Researcher: How does the starting design sit on its target, an Hpt domain-containing protein from Paracoccaceae?

Target: MGLDAFQEVVDLFFIEVEEALEALMHGPGLEAQLHFLKGAALNLGFTEFAALCQSGETMAAAGRPREVRLHLIRAAYGTARDHFLAEWEWRLAA

Starting binder: SREEIRRRKIAYLEKLLREAKERAERELEEEVKKYRPSPETVELVFYLLDELFRLGFEEMLEIIDKVTFSDIEDMVRQFLRPVLKVLIRKIKQ

This is the structural model for those sequences.
């Protein structure tokens, strides 16, 4: 019962992160998007993904948003998500 | 020392989660007044609130050595929103 509700919270993080990643672009909202993604990444325990979001946020804040490598950020999320889901399936099977 | 810093981070995390949980309690009480769910639903929602914050603490603790104090603030703030969304949906059912 508590694990089911926690899974719902996790699913909402995934939905929101994936929507934010789809909307991610070099533009005036990039710093805020990366800040949101960093916090969500930390909540999921995706610390490597979070570090890339932080680096991009810092770069965008310094007036260099076009230098943020969005494809690497998206790829880091995919790697972290695949690993998380594999571990989650093992936890449910126990 | 690293052990002292870890201890301070854990204490800070506990403080911020307690404060966020108190805010969530107030928000959920307002939703209960608005939608008037069954008593069983109210009991479930507040039980789940406790469980979600306990599980959230355990997950955040796993990475505590990898995050700054500012990161802890961000994690807790961004955790509260989906928790409320899940629980308010249960109130509206």
């Amino acid at each position: 019962m508590g694990l089911d509700a926690f899974q719902e919270v996790v699913d909402l993080f995934f939905i929101e992160v994936e929507e934010a990643l789809e909307a991610l672009m070099h533009g005036p909202g990039l710093e805020a998007q990366l800040h949101f993604l960093k916090g969500a990444a930390l909540n999921l325990g995706f610390t490597e993904f979070a570090a890339l979001c932080q680096s991009g946020e810092t770069m965008a804040a310094a007036g260099r948003p076009r230098e943020v490598r969005l494809h690497l950020i998206r790829a880091a999320y995919g790697t972290a998500r695949d690993h998380f889901l594999a571990e989650w399936e093992w936890r449910l099977a126990a | 020392s690293r052990e002292e810093i870890r201890r301070r981070k854990i204490a800070y995390l506990e403080k911020l989660l307690r404060e966020a949980k108190e805010r969530a309690e107030r928000e959920l009480e307002e939703e209960v007044k608005k939608y008037r769910p069954s008593p069983e639903t109210v009991e479930l929602v507040f039980y789940l609130l406790d469980e979600l914050f306990r599980l959230g603490f355990e997950e955040m603790l796993e990475i505590i050595d990898k995050v700054t104090f500012s990161d802890i603030e961000d994690m807790v703030r961004q955790f509260l929103r989906p928790v409320l969304k899940v629980l308010i949906r249960k109130i509206k059912q």

Modeller: The 93-residue minibinder engages through its second and third helices. Helix 2 lays leucines against target M1, L3, A5, F6 and V9. Helix 3 covers target V9, L12, F13 and the stretch from K38 to N43, with salt bridges to target E8, E16 and K38. All structures and outcomes here are computed, and none is confirmed by experiment. Each mutant is compared with the parent, the best design up to that point.

Researcher: Does K66L/V83G cost us any predicted binding?

Modeller: Yes, a great deal. In the parent, the binder's loop residue K66 rests on target T47, while V83 in helix 3 only grazes target V9. The mutant has no reliable pose. Glycine may weaken the helix, but either mutation could be responsible.

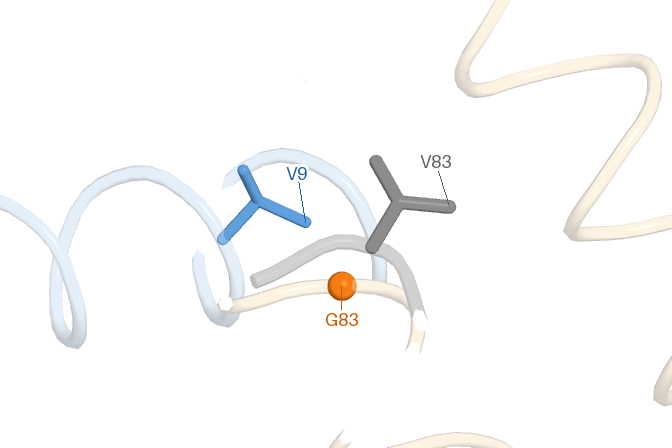
V83G overlaid on the parent's pose near target V9, with the old side chain gray, the new one orange and target residues blue. Dashes in these pictures mark polar contacts in a single prediction; a bond that most other predictions lack is treated as absent in the text.

Researcher: Quick check on L52K: gain, loss or wash?

Modeller: A large predicted loss. Binder L52, in helix 2, sits against target A5, F6 and V9, and with lysine the model cannot place the binder confidently. That nonpolar patch probably offers nothing to compensate for burying a charge.

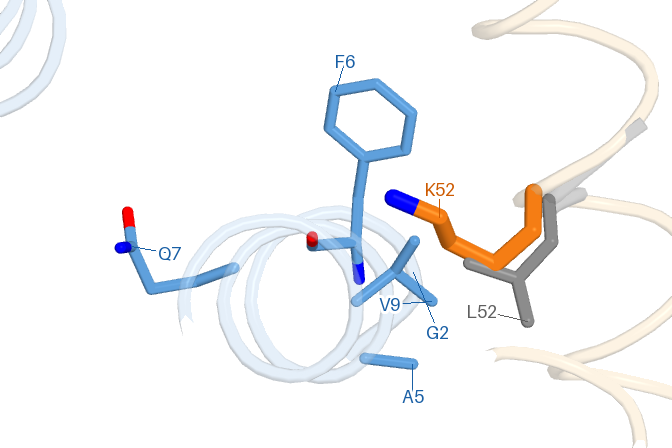
L52K overlaid on the parent's pose, beside target A5, F6 and V9.

Researcher: Assume E59K is introduced. Is binding predicted to drop?

Modeller: No, it's predicted to rise. Binder E59, in helix 2, touches target F6 and pairs with target R91. Lysine gives up that salt bridge, keeps F6 and donates a hydrogen bond to the backbone of target L44, which a glutamate cannot normally do. Binder F79 also settles against target V9. This mutant becomes the parent.

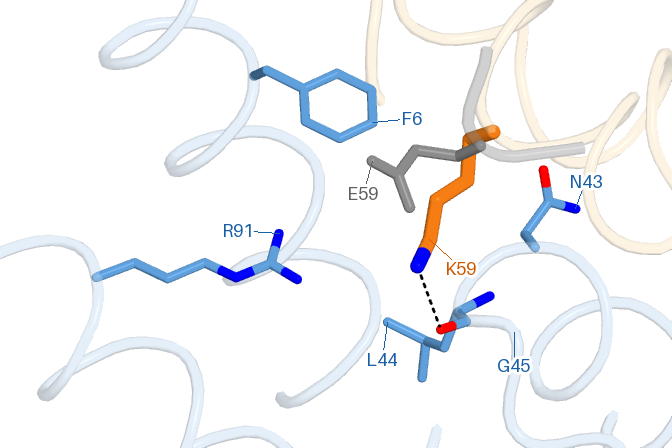
E59K with target F6, L44 and R91.

Researcher: Does K59H cost anything?

Modeller: Yes, predicted binding falls. Histidine still meets target F6, but its hydrogen bond goes to the backbone of target N43 instead of L44. Binder L55 and V67 also lose their packing on target L3 and L42, respectively. Lysine's longer, more flexible chain seems the better fit, and it stays.

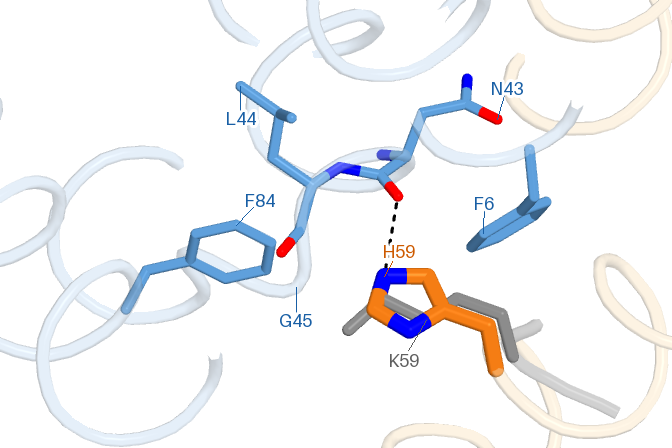
K59H with target F6, N43 and L44.

Researcher: And I63V/K90R: gain, loss or wash?

Modeller: A predicted gain. At binder position 63, in helix 2, the smaller valine keeps target T47 and lets go of target L42. In helix 3, arginine preserves the salt bridge from position 90 to target E8. These contacts don't explain the improvement, and neither mutation can be credited alone. Both go into the parent.

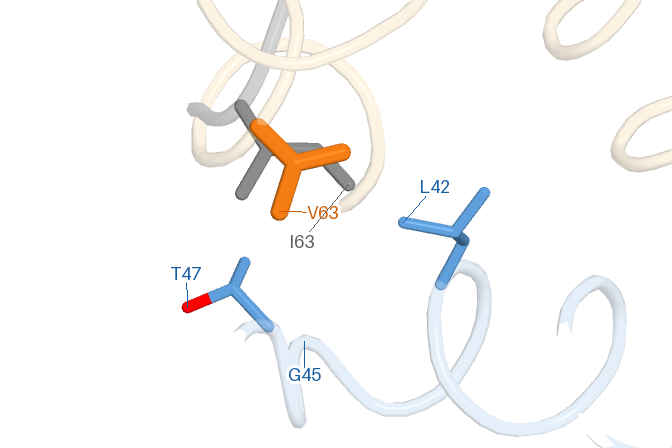
I63V with target L42, G45 and T47.

Researcher: Suppose we add R89K. Is binding expected to drop?

Modeller: No, it's expected to stay level. In this parent, binder R89 in helix 3 only brushes target E8 and L12. Lysine forms a salt bridge with E8, but binder R90 already pairs with that glutamate, so another partner may add little. We keep R89.

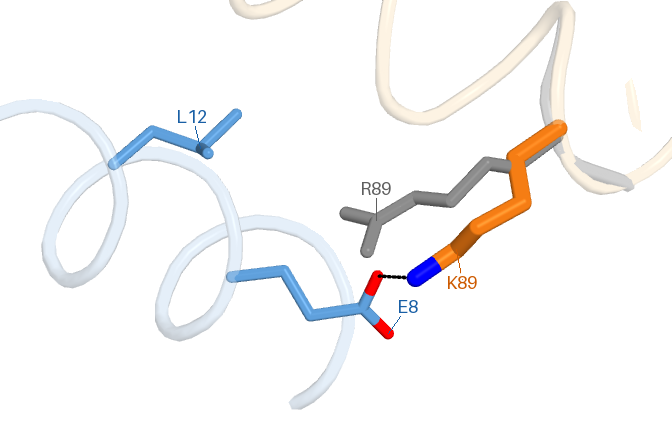
R89K with target E8 and L12.

Researcher: Is there a cost to M75F/R81M?

Modeller: Yes, a heavy predicted loss. Both positions are in binder helix 3. M75 lies against target L42 and has a backbone hydrogen bond to target N43, while R81 makes only slight contact with target E16. The mutant finds no dependable pose. A rigid ring may not fit where methionine does, though removing the positive charge near E16 could also matter.

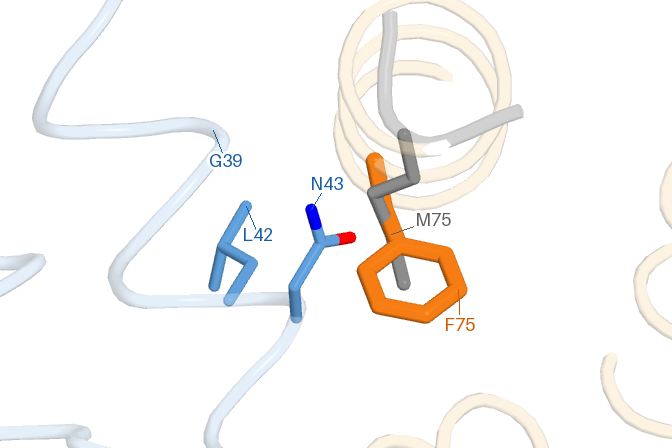
M75F with target G39, L42 and N43.

Researcher: Q78G: gain, loss or wash?

Modeller: A large loss, by the prediction. Binder Q78, in helix 3, lies over target G39 and hydrogen-bonds to the backbone of target A40. Glycine gives up both and merely skims target F13 and N43, and binder K59 loses target L44. New contacts from binder R81 to target F36 and binder K85 to target E16 don't compensate. Glutamine probably fills the space that the target's glycine leaves open.

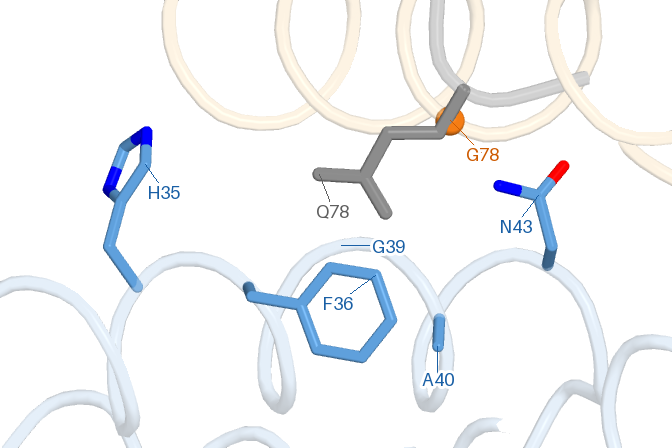
Q78G with target G39, A40 and N43.

Researcher: With P82L, is binding predicted to drop?

Modeller: No, it's predicted to rise. Binder P82 touches target V9, L12 and F13, and leucine keeps L12 and F13. Nearby, binder M75 adds packing on target N43, and binder Q78 gains target F13 and a hydrogen bond to the backbone of target F36, though binder L52 loses target V9. Replacing a proline within helix 3 may let the helix seat better while keeping this spot hydrophobic. This is the new parent.

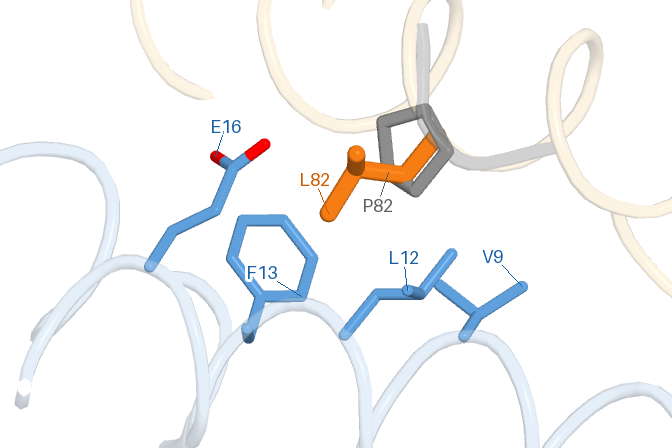
P82L with target V9, L12, F13 and E16.

Researcher: Does M60L/D71K cost us anything?

Modeller: Yes, predicted binding falls sharply. Binder M60, in helix 2, hardly reaches target N43, but D71, in helix 3, pairs with target K38 and touches target L42. No trustworthy pose emerges for the mutant. Putting lysine opposite lysine is a plausible cause, although M60L isn't ruled out.

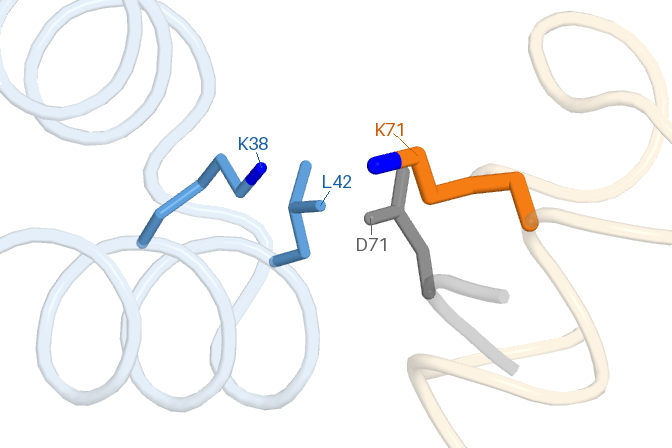
D71K with target K38 and L42.

Researcher: Y47H/M75Q: gain, loss or wash?

Modeller: A large predicted loss. Binder Y47, in helix 2, rests on target M1, whereas histidine holds no lasting contact. Glutamine at binder position 75 keeps methionine's contacts and adds a hydrogen bond to the backbone of target L42. Elsewhere, binder K59 loses its bond to target L44 and binder K85 leaves target L12. The extra bond may not repay the lost hydrophobic character, but the two mutations can't be separated.

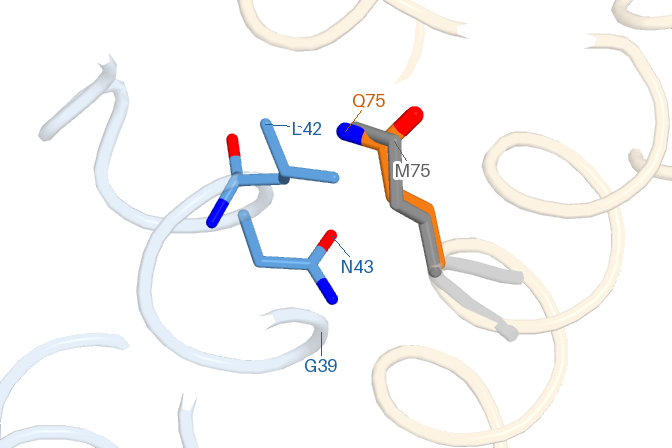
M75Q with target G39, L42 and N43.

Researcher: Assume G56V/R90I. Is binding predicted to drop?

Modeller: Yes, steeply. Binder G56, in helix 2, just grazes target F6, and binder R90 pairs with target E8. The model gives no confident placement for the mutant. Valine could crowd a spot where glycine fits, and isoleucine cannot make the salt bridge, so either or both may be at fault.

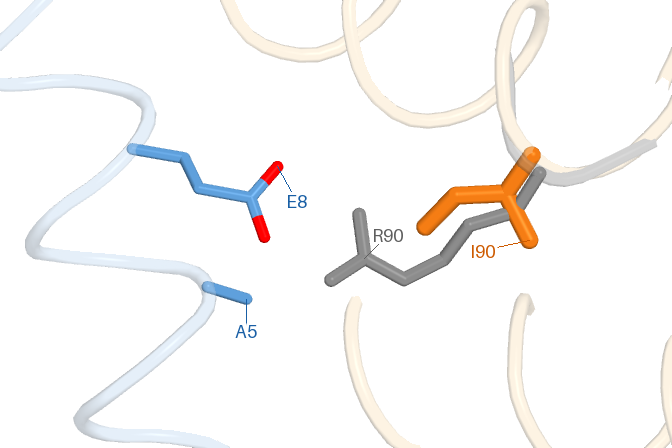
R90I overlaid on the parent's pose, near target A5 and E8.

Researcher: Does L82E come at a cost?

Modeller: Yes, a large predicted one. Glutamate keeps target F13 but loses target L12 and brings a negative charge close to target E16. Binder L44 and L48 also come off target M1, and binder K59 loses its backbone bond. Proline and leucine both do better here, suggesting that this position needs a nonpolar side chain.

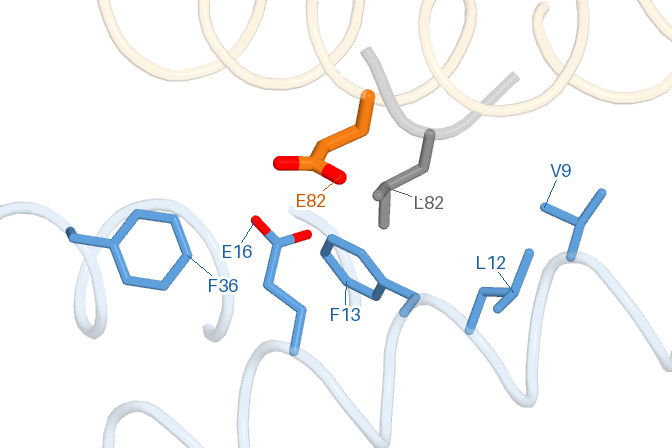
L82E with target L12, F13 and E16.

Researcher: Quick check on F79V/R90E: gain, loss or wash?

Modeller: A predicted loss. Binder F79, in helix 3, covers target F6 and V9, while the smaller valine meets target F13 instead. Glutamate at binder position 90 replaces attraction to target E8 with like charges side by side. Binder L52 regains target V9, but binder K59 leaves target L44. Both mutations look unfavorable, and their shares are unknown.

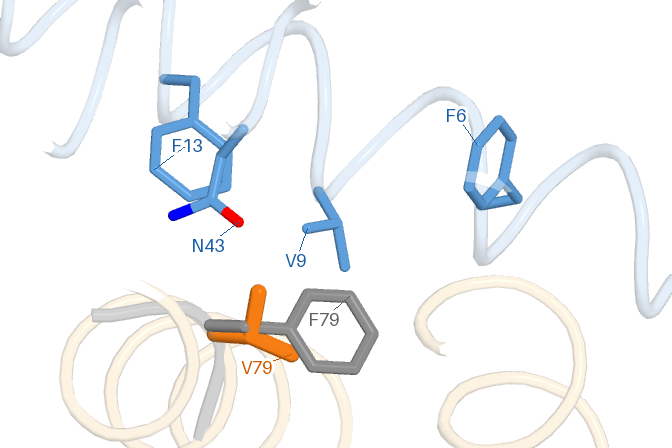
F79V with target F6, V9 and F13.

Researcher: Suppose Q78N goes in. Is binding expected to drop?

Modeller: Yes, it's expected to drop. The parent's Q78 touches target F13, F36 and G39 and hydrogen-bonds to the backbone of F36 and A40. Asparagine keeps only F13. It has the same amide on a chain one carbon shorter, so reach appears to matter, consistent with the larger loss for glycine.

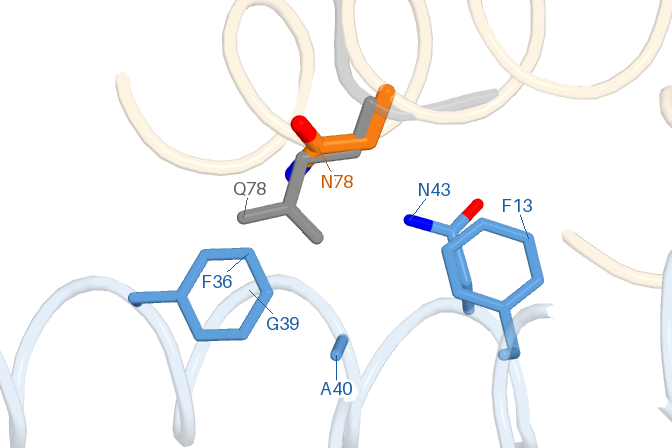
Q78N with target F13, F36, G39 and A40.

Researcher: Does L44E/L52Y cost us anything?

Modeller: Yes, predicted binding is lower. Binder L44, in helix 2, leans on target M1, and glutamate has no stable partner. Tyrosine at binder position 52 keeps target A5 and F6, adding V9 and a hydrogen bond to the A5 backbone. Binder V86 gains target L12, but binder L48 loses target A5, and binder K59 loses target F6 and its backbone bond. The bulky ring may displace its neighbors, though L44E could contribute.

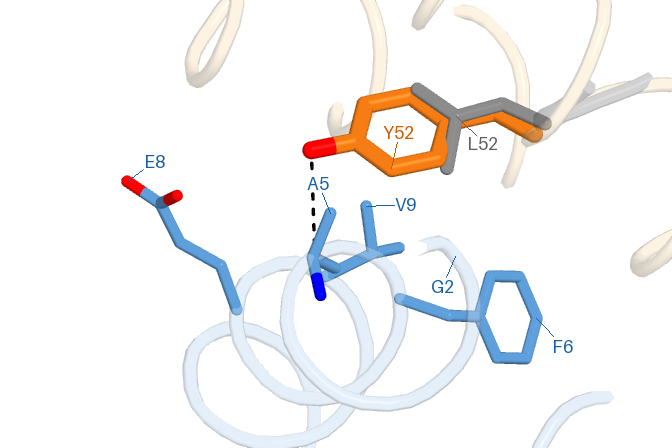
L52Y with target A5, F6 and V9.

Researcher: V83F: gain, loss or wash?

Modeller: A large predicted loss. Binder V83 scarcely meets target V9, whereas phenylalanine presses on target F6 and V9, and binder R89 gains a salt bridge to target E8. Those added contacts don't explain the result. The ring may be too large for a spot beside the patch that binder F79 already covers.

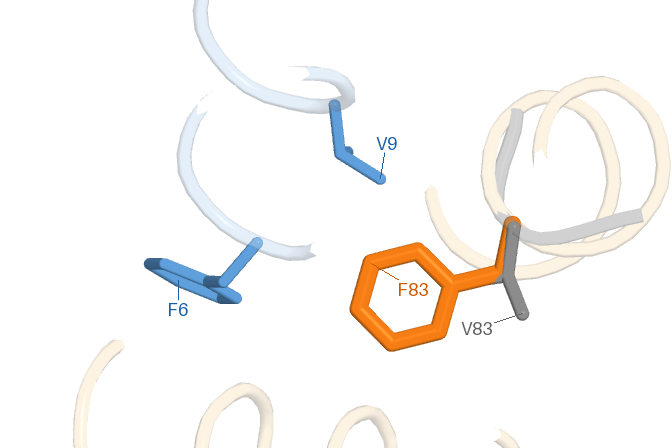
V83F with target F6 and V9.

Researcher: With E51K, is binding predicted to drop?

Modeller: No, it's predicted to stay level. Either side chain at this position in binder helix 2 only brushes target G2, which may be why reversing the charge matters little. Binder K59 loses its hydrogen bond to target L44 with no evident penalty, so that bond alone is unlikely to explain the other outcomes. We keep E51.

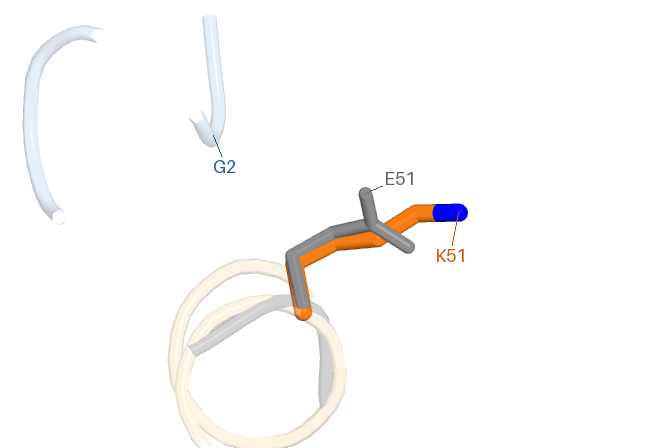
E51K with target G2.

Researcher: Does L52P cost any binding?

Modeller: No, predicted binding holds. Like leucine, proline touches target A5 and F6. Binder L44 and L48 lose target M1, and L48 also loses target A5. Binder E51 gains hydrogen bonds to the backbone of target A5 and F6, while coming close to the like-charged target D4. Proline often distorts a helix, but here it keeps the contact nonpolar, and the gains may offset the losses. The parent keeps leucine.

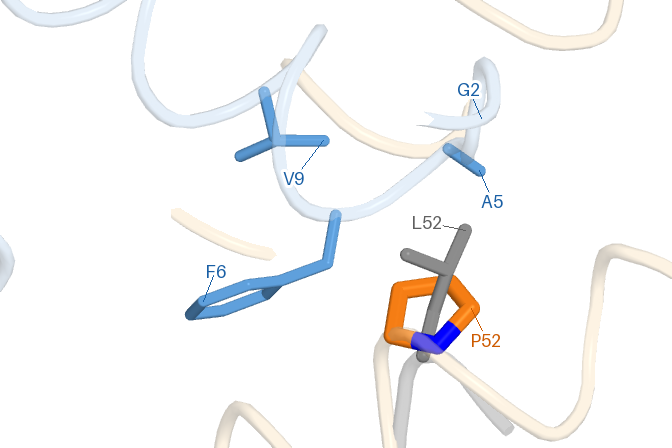
L52P with target A5, F6 and V9.

Researcher: Which design comes out best overall?

Modeller: The one carrying E59K/I63V/P82L/K90R. It is predicted to bind far better than the starting design, with a confidently modelled interface.

Final binder: SREEIRRRKIAYLEKLLREAKERAERELEEEVKKYRPSPETVELVFYLLDELFRLGFEKMLEVIDKVTFSDIEDMVRQFLRLVLKVLIRRIKQ

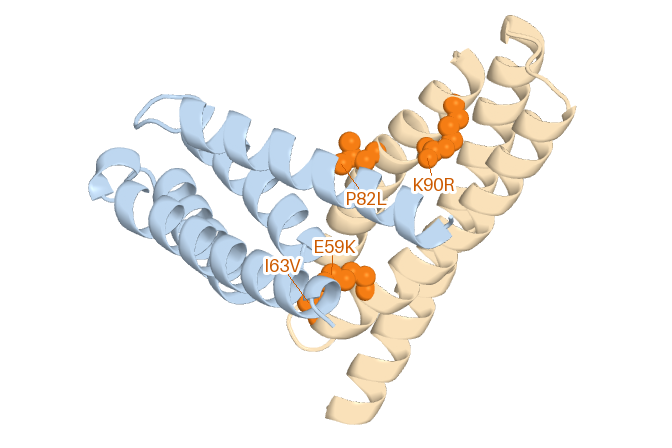
The whole final complex, with the target pale blue, the binder pale orange and side chains that differ from the start as orange spheres.

Researcher: What does this target want from a binder?

Modeller: The predictions favor nonpolar side chains over target A5, F6, V9, L12 and F13, supplied by binder L52, L55, F79, L82 and V86. They favor leucine over proline at binder position 82, a glutamine at 78 long enough to reach the target backbone at F36 and A40, and lysine over glutamate or histidine at 59.

Around that core, the favored design has binder M75 against target L42 and N43, V63 against target T47, and complementary charges: binder D71 opposite target K38, R81 opposite target E16, and R90 opposite target E8. The evidence for those choices is less direct, because it comes from paired mutations.

The predictions argue against lysine at binder position 52, glutamate at 82, a shorter side chain at 78, a bulky ring at 83 and, more tentatively, like charges facing target E8 or K38. Binder positions 51 and 89 tolerate lysine without benefit, and added contacts alone don't guarantee better predicted binding.